# Side-chain changes at a nanobody interface with ribosomal protein bS18

An acidic aspartate stands out in a loop of the otherwise largely basic bS18, a protein of the bacterial small ribosomal subunit. This loop formed part of the site addressed by a 126-residue nanobody. All structures were modeled, and every statement about binding is a prediction drawn from those models rather than a measurement.

Target sequence: MQKKRKPRKLPPVKTNDPFVKAGTQPTYKQPEELAPYLSDRGKIMPKSRTGLTAKTQRRLAREVKRARHLALLPFVSGQR

Starting nanobody: QVQLVESGGGLVQAGGSLRLSCAVSGRTFSIKIAGWFRQAPGKEREFVATISWDDDSTLYADSVKGRFTISRDTAKNMVFLQMNSLKIEDTALYYCAVTVLRLNSDGIPRGFVFYWGQGTQVTVSS

Backbone model:
């Protein structure tokens, strides 16, 4: 089974991606939805651990970086 | 496990001052970042100010710079917002917010959680 989908209607994404299920996207305006995707050192967890779709994962990374800039979420602890 | 209790809101005349307080309580956590947000009726919640627990650095929204001051008391796990020169447009429900590092009973980090307070109303009259 390839990872590529058939060209017809794709099945609904039934992964562990709660943003897709809710019809929402990650946003720095809701940091409570982003914080669970940070490791205990503050790193953004890789897609293999988050279970998010690739599109959601890219958006998460952008919005976490925004949230860090606004001092809503921490930077990686080793960066000091 | 972590609870936030805001206080200090109320009715004040334009040009006046208020001081908001937020007490952070609970077990097995370390505050990393604390801040204040506000939401006026019919508007989205907006950022007001944040303070880093590690180095005391602060960030303010442009609309409040020079008028509002965020501060903290690390011994009591409290965060404050001193609001001076209040304007009618500062009227909003003000939320305390924190990002904490959860710890297990041995003090080992177990990830981050962000908490919202329930809000305290600030009303500025002419």
């Amino acid at each position: 089974m390839q990872k590529k989908r058939k060209p017809r209607k794709l099945p609904p994404v039934k992964t562990n991606d709660p943003f897709v299920k809710a019809g929402t996207q990650p946003t720095y305006k809701q940091p409570e939805e982003l914080a669970p995707y940070l490791s205990d050192r503050g790193k953004i967890m890789p897609k293999s651990r988050t279970g998010l779709t690739a599109k959601t994962q890219r958006r998460l990374a952008r919005e976490v970086k925004r949230a860090r800039h606004l001092a809503l979420l921490p930077f990686v602890s080793g960066q000091r | 496990q972590v609870q936030l209790v805001e206080s200090g809101g109320g009715l004040v005349q334009a040009g006046g001052s208020l001081r908001l307080s937020c007490a952070v309580s609970g077990r097995t956590f370390s505050i990393k970042i604390a801040g204040w947000f506000r939401q006026a009726p019919g508007k989205e919640r907006e950022f007001v100010a944040t303070i880093s627990w590690d180095d005391d650095s602060t960030l303010y929204a442009d609309s409040v710079k020079g008028r509002f001051t965020i501060s903290r008391d690390t011994a009591k796990n409290m965060v404050f917002l001193q609001m001076n020169s209040l304007k009618i447009e500062d009227t909003a429900l003000y939320y305390c917010a924190v990002t904490v590092l959860r710890l297990n009973s041995d003090g080992i980090p177990r990830g981050f959680v962000f908490y919202w307070g329930q809000g305290t109303q600030v009303t500025v009259s002419s």

Numbering is sequential along each chain, not an antibody scheme. Initially, the nanobody's CDR3 lay against that aspartate, Asp40, and against the helical target residues Pro31 and Glu32. CDR1, CDR2 and the framework met the target's largely nonpolar Leu70–Pro74 stretch. All changes were made in the nanobody, and each variant was compared with the working design, the best obtained up to that point.

## Leu59Ile/Pro109Asp/Arg110Asp

For the Leu59Ile/Pro109Asp/Arg110Asp variant, predicted binding deteriorated. Leu59 in CDR2 had packed on target Leu70, while CDR3 Pro109 rested on target Asp40 and Arg110 grazed it. No reliable pose emerged, but carboxylates placed beside Asp40 may have been repelled.

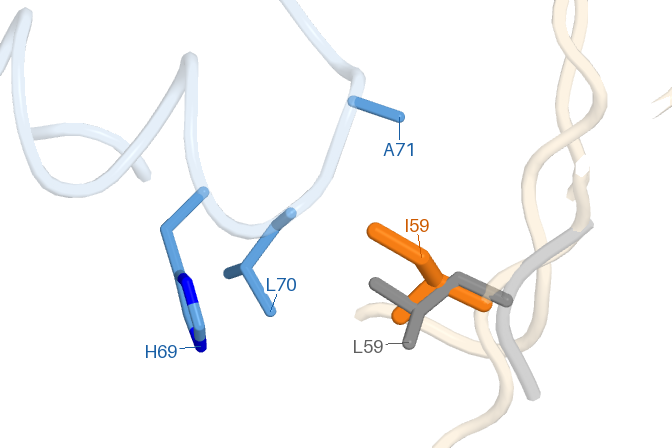
Leu59Ile near target His69, Leu70 and Ala71, with the old side chain gray, the new one orange and target residues blue. These views use one predicted model apiece and draw its polar contacts as dashes; only those that persist from model to model count as bonds in the text.

## Thr50Ile/Arg110Ser/Gly111Tyr

Our calculations indicated that Thr50Ile/Arg110Ser/Gly111Tyr strongly disfavored complex formation. Thr50 in CDR2 had hydrogen-bonded to the backbone of target Leu70, which an isoleucine side chain cannot do. Positions 110 and 111 had only skimmed target Asp40. The variant could not be placed confidently, leaving the cause open.

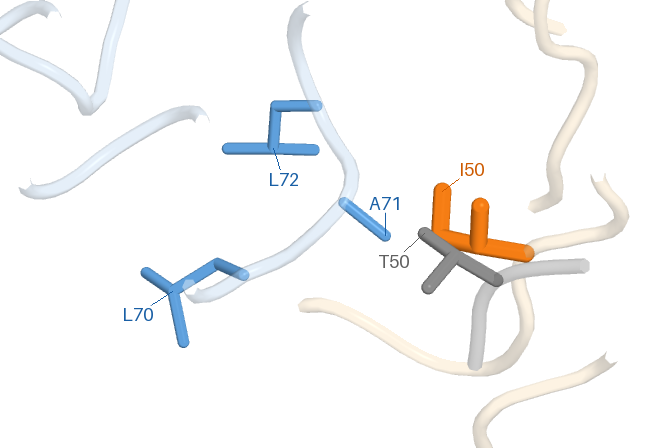
Thr50Ile near target Leu70, Ala71 and Leu72.

## Leu59Ile/Pro109Asn/Phe114Met

As a result of Leu59Ile/Pro109Asn/Phe114Met, much predicted affinity was lost. The original residues had packed on target Leu70, Asp40 and, for CDR3 Phe114, Pro31 and Glu32. Exchanging rigid rings for flexible side chains may have loosened CDR3, although no dependable pose supported this.

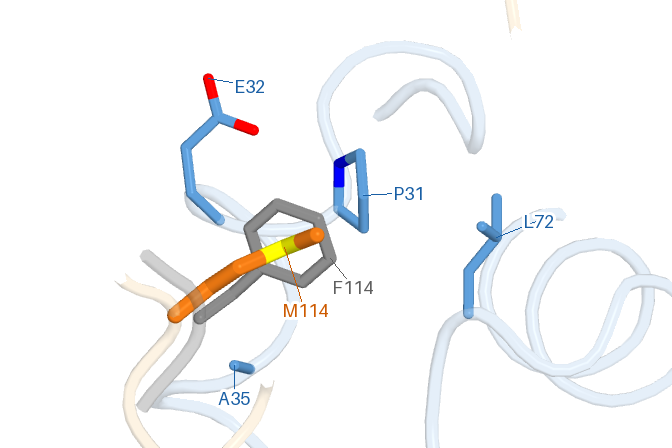
Phe114Met near target Pro31, Glu32, Ala35 and Leu72.

## Ile33Met/Leu59Ile/Val113Tyr

Binding of the Ile33Met/Leu59Ile/Val113Tyr variant probably weakened. Ile33 in CDR1 had covered target Ala71 through Pro74, Leu59 had met Leu70, and CDR3 Val113 had brushed Ala35. The longer methionine or bulky tyrosine may have fitted poorly, but the pose was uncertain.

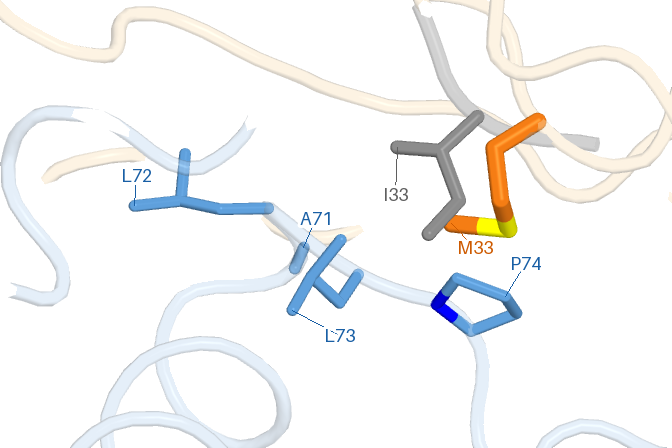
Ile33Met near target Ala71, Leu72, Leu73 and Pro74.

## Thr99Ser

Our calculations indicated that Thr99Ser disfavored complex formation. Thr99 in CDR3 had hydrogen-bonded to the backbone of target Leu72. Serine retains the hydroxyl, yet gave no trustworthy pose, suggesting that threonine's methyl group helped orient the bond or fill space.

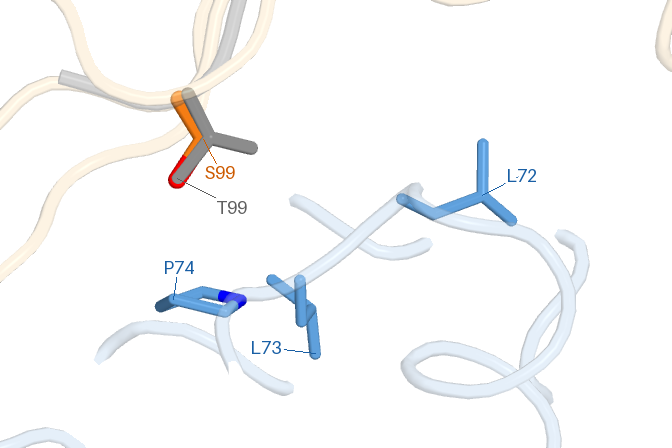
Thr99Ser near target Leu72, Leu73 and Pro74.

## Ile33Thr/Ser52Arg/Phe112Leu

With Ile33Thr/Ser52Arg/Phe112Leu, considerable predicted affinity was gained, and this variant became the working design. Thr33 hydrogen-bonded to the backbone of target Ala71 and Leu72, where isoleucine had only packed. In CDR2, Ser52 had lacked a steady partner, whereas Arg52 bonded to the target Arg68 backbone and lay against Ala71 and Phe75.

In CDR3, Leu112 kept phenylalanine's contacts with target Leu38 and Pro74 but gave up Ser39, Asp40 and Gly42. Nanobody Lys32 and Thr99 also reached Pro74, and the Gly111 backbone bonded to Asp40. Satisfying exposed target backbone plausibly helped, although no single change could be credited.

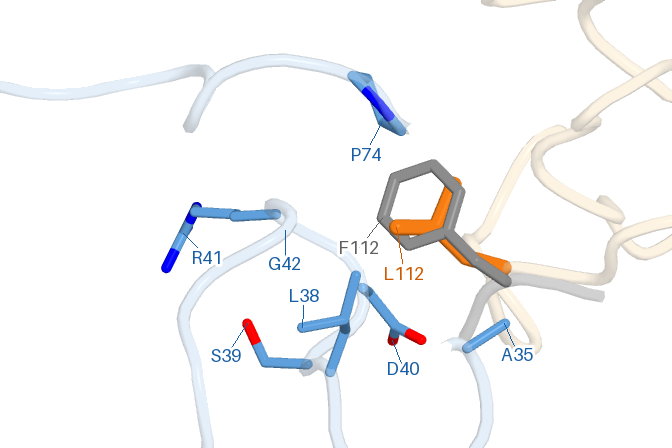
Phe112Leu near target Ala35, Leu38, Ser39, Asp40, Arg41, Gly42 and Pro74.

## Leu101Val/Asp106Arg/Gly111Ser

For the CDR3 variant Leu101Val/Asp106Arg/Gly111Ser, predicted binding improved, and it was carried forward. Position 101 went from packing on target Asp40 to grazing it, and position 111 lost its backbone hydrogen bond there. Position 106 had no stable contact before or after. Although nanobody Thr33 gained packing on target Pro74, the contacts did not readily explain the improvement.

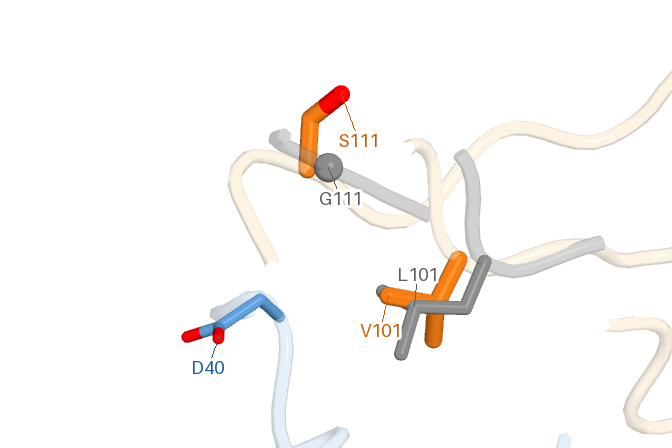
Leu101Val and Gly111Ser near target Asp40.

## Thr33Ser/Leu59Met/Ser111Gly

Modeling indicated that Thr33Ser/Leu59Met/Ser111Gly disfavored the complex. Ser33 preserved the bonds to the target backbone but lost packing on Ala71 and Pro74, and nanobody Lys32 and Thr99 also left Pro74. Met59 added target His69 to its Leu70 contact, while position 111 stayed marginal. Uncovering the proline was a plausible cost.

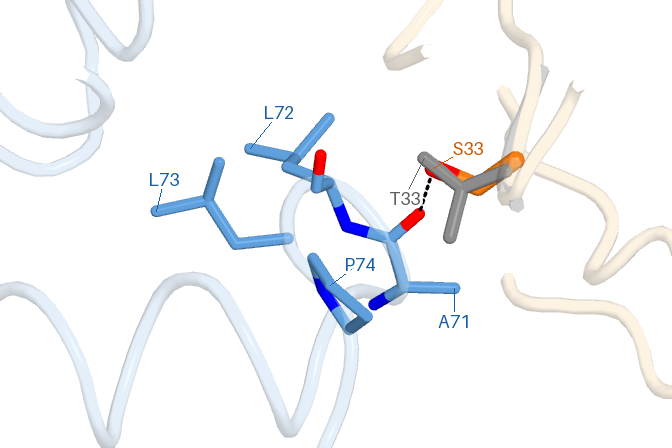
Thr33Ser near target Ala71, Leu72, Leu73 and Pro74.

## Thr99Gly/Pro109Gly/Leu112Phe

As a result of Thr99Gly/Pro109Gly/Leu112Phe, computed affinity fell sharply. Gly99 gave up target Leu72 and Pro74, and Gly109 gave up Asp40. Phe112 touched more than leucine had, adding Ala35 and Leu73, but this apparently could not offset the missing side chains and a presumably more flexible CDR3.

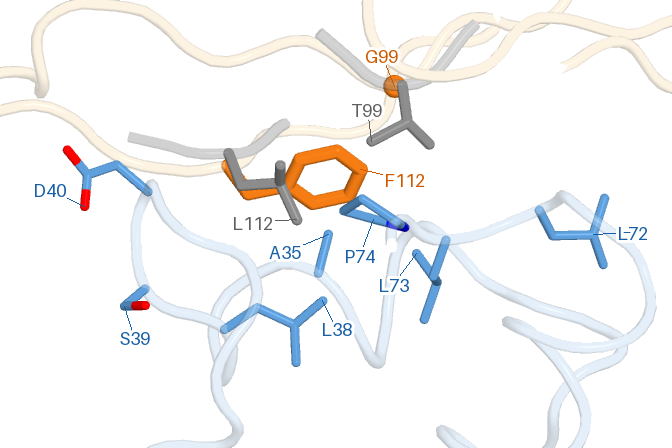
Leu112Phe and Thr99Gly near target Ala35, Leu38, Ser39, Asp40 and Leu72–Pro74.

## Thr99Val

For the Thr99Val variant, predicted binding deteriorated markedly, and no credible pose was found. Thr99 had packed on target Pro74 and bonded to the Leu72 backbone. Valine has nearly the same shape but no hydroxyl, implying that the hydrogen bond mattered in this arrangement.

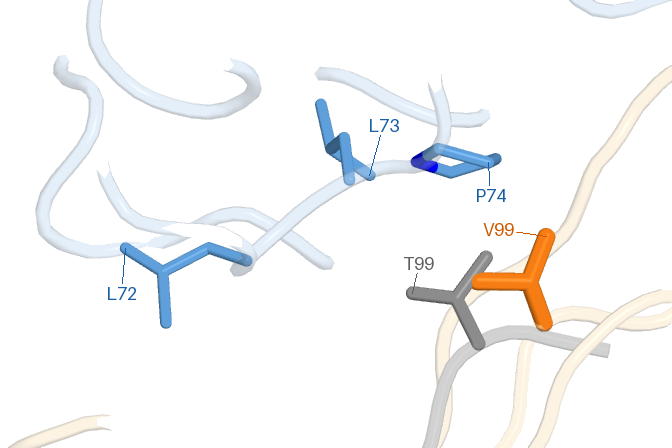
Thr99Val near target Leu72, Leu73 and Pro74.

## Thr50Arg

Our calculations indicated that Thr50Arg strongly disfavored complex formation. The compact threonine had bonded to the target Leu70 backbone and packed on Ala71. Arginine gave no settled pose and was perhaps too long to reproduce that close approach.

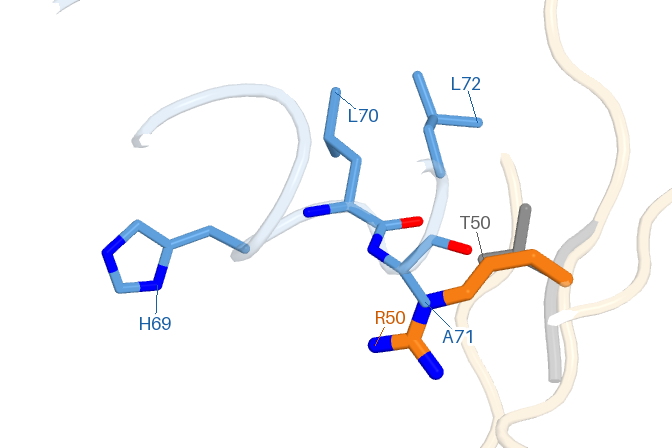
Thr50Arg, laid onto the working design's pose, near target His69, Leu70, Ala71 and Leu72.

## Thr33Tyr/Val101Ile/Val113Leu

With Thr33Tyr/Val101Ile/Val113Leu, much predicted affinity was lost. The pose shifted, and Tyr33 touched only target Pro74, without threonine's bonds to Ala71 and Leu72. Nanobody Thr50 also lost Leu70 and Ala71. Ile101 now packed on target Asp40 and Leu113 on Pro36, but the larger side chains may have displaced the nanobody without adequate compensation.

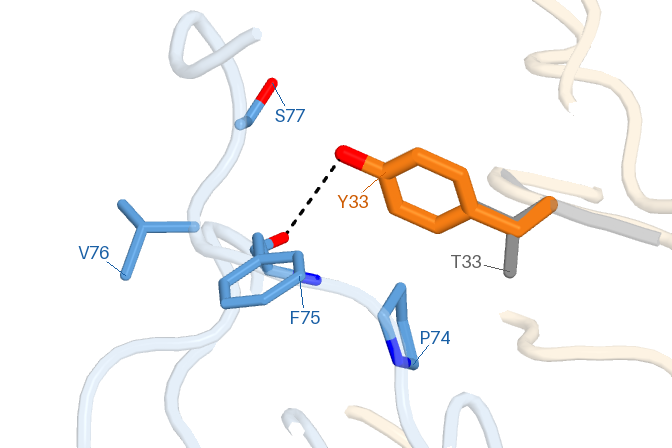
Thr33Tyr near target Pro74, Phe75, Val76 and Ser77, with the earlier nanobody laid onto the new pose.

## Arg52Lys/Leu59Asn/Pro109Arg

Binding of the Arg52Lys/Leu59Asn/Pro109Arg variant probably became much weaker. None of the new residues held a steady contact, forfeiting target Arg68, Ala71 and Phe75 at position 52, Leu70 at 59 and Asp40 at 109. Lysine keeps arginine's charge but lacks its flat guanidinium group, which suits both packing and hydrogen bonding. A new salt bridge from nanobody Arg110 to target Asp40 did not make up the difference.

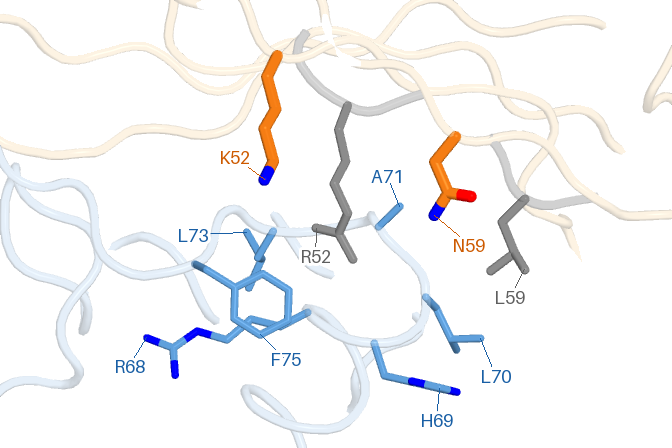
Arg52Lys and Leu59Asn near target Arg68–Ala71, Leu73 and Phe75.

## Arg52Gly/Thr99Ile/Ser111Gly

Calculations indicated that Arg52Gly/Thr99Ile/Ser111Gly substantially disfavored the complex. Gly52 lost arginine's contacts, and Ile99 packed on target Leu73 and Pro74 without bonding to Leu72. Gly111 remained peripheral. Nanobody Thr33 also lost its backbone bonds, so polar anchoring seems to have been traded for too little packing.

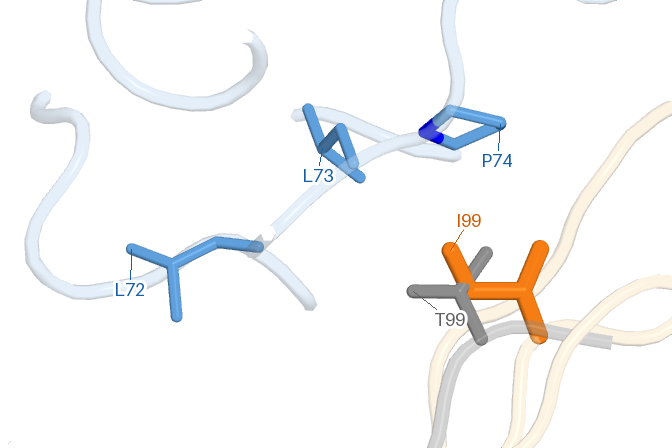
Thr99Ile near target Leu72, Leu73 and Pro74.

## Val113Gly

As a result of Val113Gly, predicted affinity was gained, and the variant became the working design. Either residue merely brushed target Ala35, but the pose shifted. Nanobody Lys32 bonded to the target Asp40 backbone, Phe47 packed on Ala71 and Val101 on Asp40, while Thr33 lost its bonds to Ala71 and Leu72. Glycine's small size and backbone freedom may have let CDR3 settle differently.

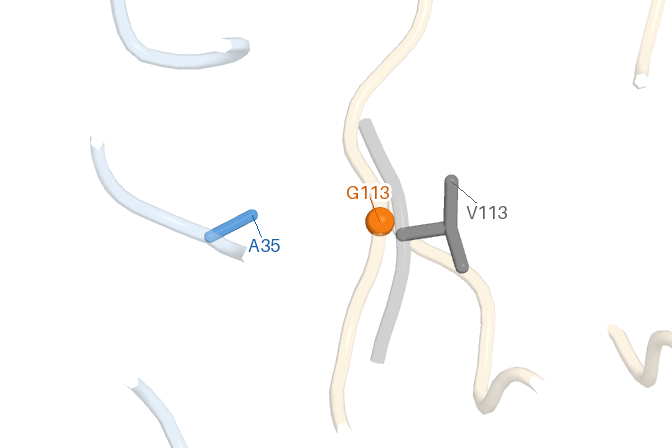
Val113Gly near target Ala35.

## Thr99Val

For Thr99Val on this working design, binding probably persisted about unchanged, and the change was not kept. Thr99 now only packed on target Pro74, as did valine. With the bond to Leu72 already absent, the hydroxyl had apparently become dispensable, unlike in the earlier pose.

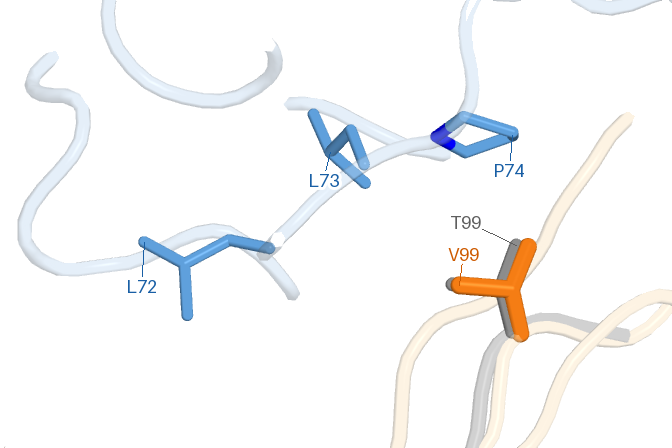
Thr99Val near target Leu72, Leu73 and Pro74.

## Ser111Leu

Our calculations indicated that Ser111Leu strongly disfavored complex formation. Ser111 had come to rest against target Pro36, possibly leaving too little room for leucine. The absence of a convincing pose left this tentative.

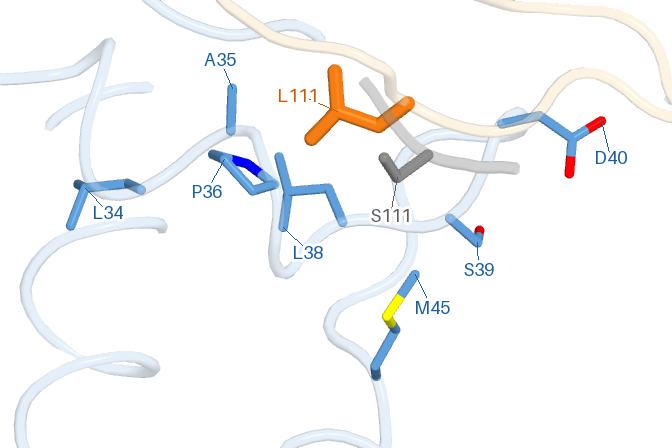
Ser111Leu, laid onto the working design's pose, near target Leu34–Pro36, Leu38–Asp40 and Met45.

## Pro109Leu/Ser111Gly/Leu112Arg

With Pro109Leu/Ser111Gly/Leu112Arg, predicted affinity dropped steeply, and no pose could be trusted. Pro109 had packed on target Asp40 and Ser111 on Pro36. Leu112 had nestled among Ala35, Leu38, Ser39, Asp40 and Pro74, its backbone bonded to that of Leu38. This partly nonpolar setting may have been ill suited to arginine.

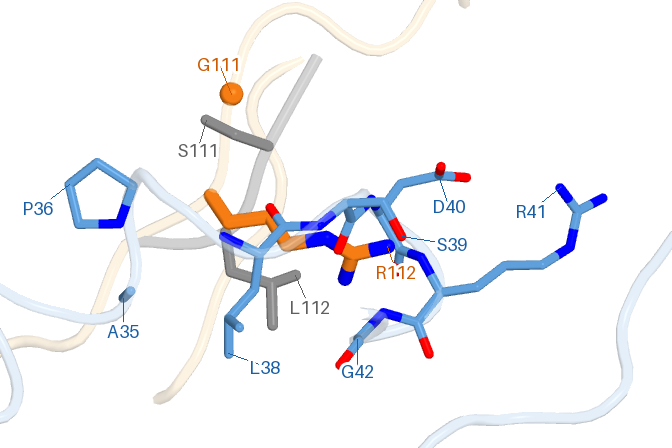
Leu112Arg and Ser111Gly, laid onto the working design's pose, near target Ala35, Pro36 and Leu38–Gly42.

## Final design and preferences of the site

The best design carried Ile33Thr/Ser52Arg/Leu101Val/Asp106Arg/Gly111Ser/Phe112Leu/Val113Gly. It was predicted to bind far better than the starting nanobody, with a confidently modeled interface.

Final nanobody: QVQLVESGGGLVQAGGSLRLSCAVSGRTFSIKTAGWFRQAPGKEREFVATIRWDDDSTLYADSVKGRFTISRDTAKNMVFLQMNSLKIEDTALYYCAVTVVRLNSRGIPRSLGFYWGQGTQVTVSS

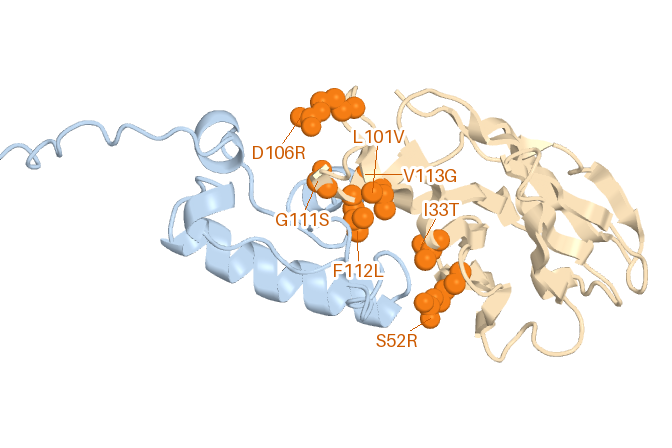
The final complex, with the target pale blue, the nanobody pale orange and side chains differing from the start as orange spheres.

The predictions favored nonpolar cover for the target's prolines and leucines, together with hydrogen bonds to its backbone. In the final model, nanobody Phe37, Phe47, Phe114 and Trp116 shared the aromatic packing on target Pro31, Glu32 and Ala71–Leu73. Leu112 spanned target Leu38 and Pro74, and Lys32 bonded to the Asp40 backbone and Ser77. Val101 and Pro109 packed on Asp40 without any salt bridge.

Compact side chains were favored nearby: serine at 111, glycine at 113 and a small branched residue at 99, where threonine suited both poses. Thr33, Thr50 and Arg52 anchored the earlier pose but were not among the final contacts, so their value may depend on orientation.

The predictions argued against leucine at 111, arginine at 50, and removing a hydroxyl while it bonded to the target backbone. Variants with acidic residues beside target Asp40, bulk at 33 or 113, arginine at 112, or replacements for Leu59 or Pro109 also fared worse, although those changes were never tested alone.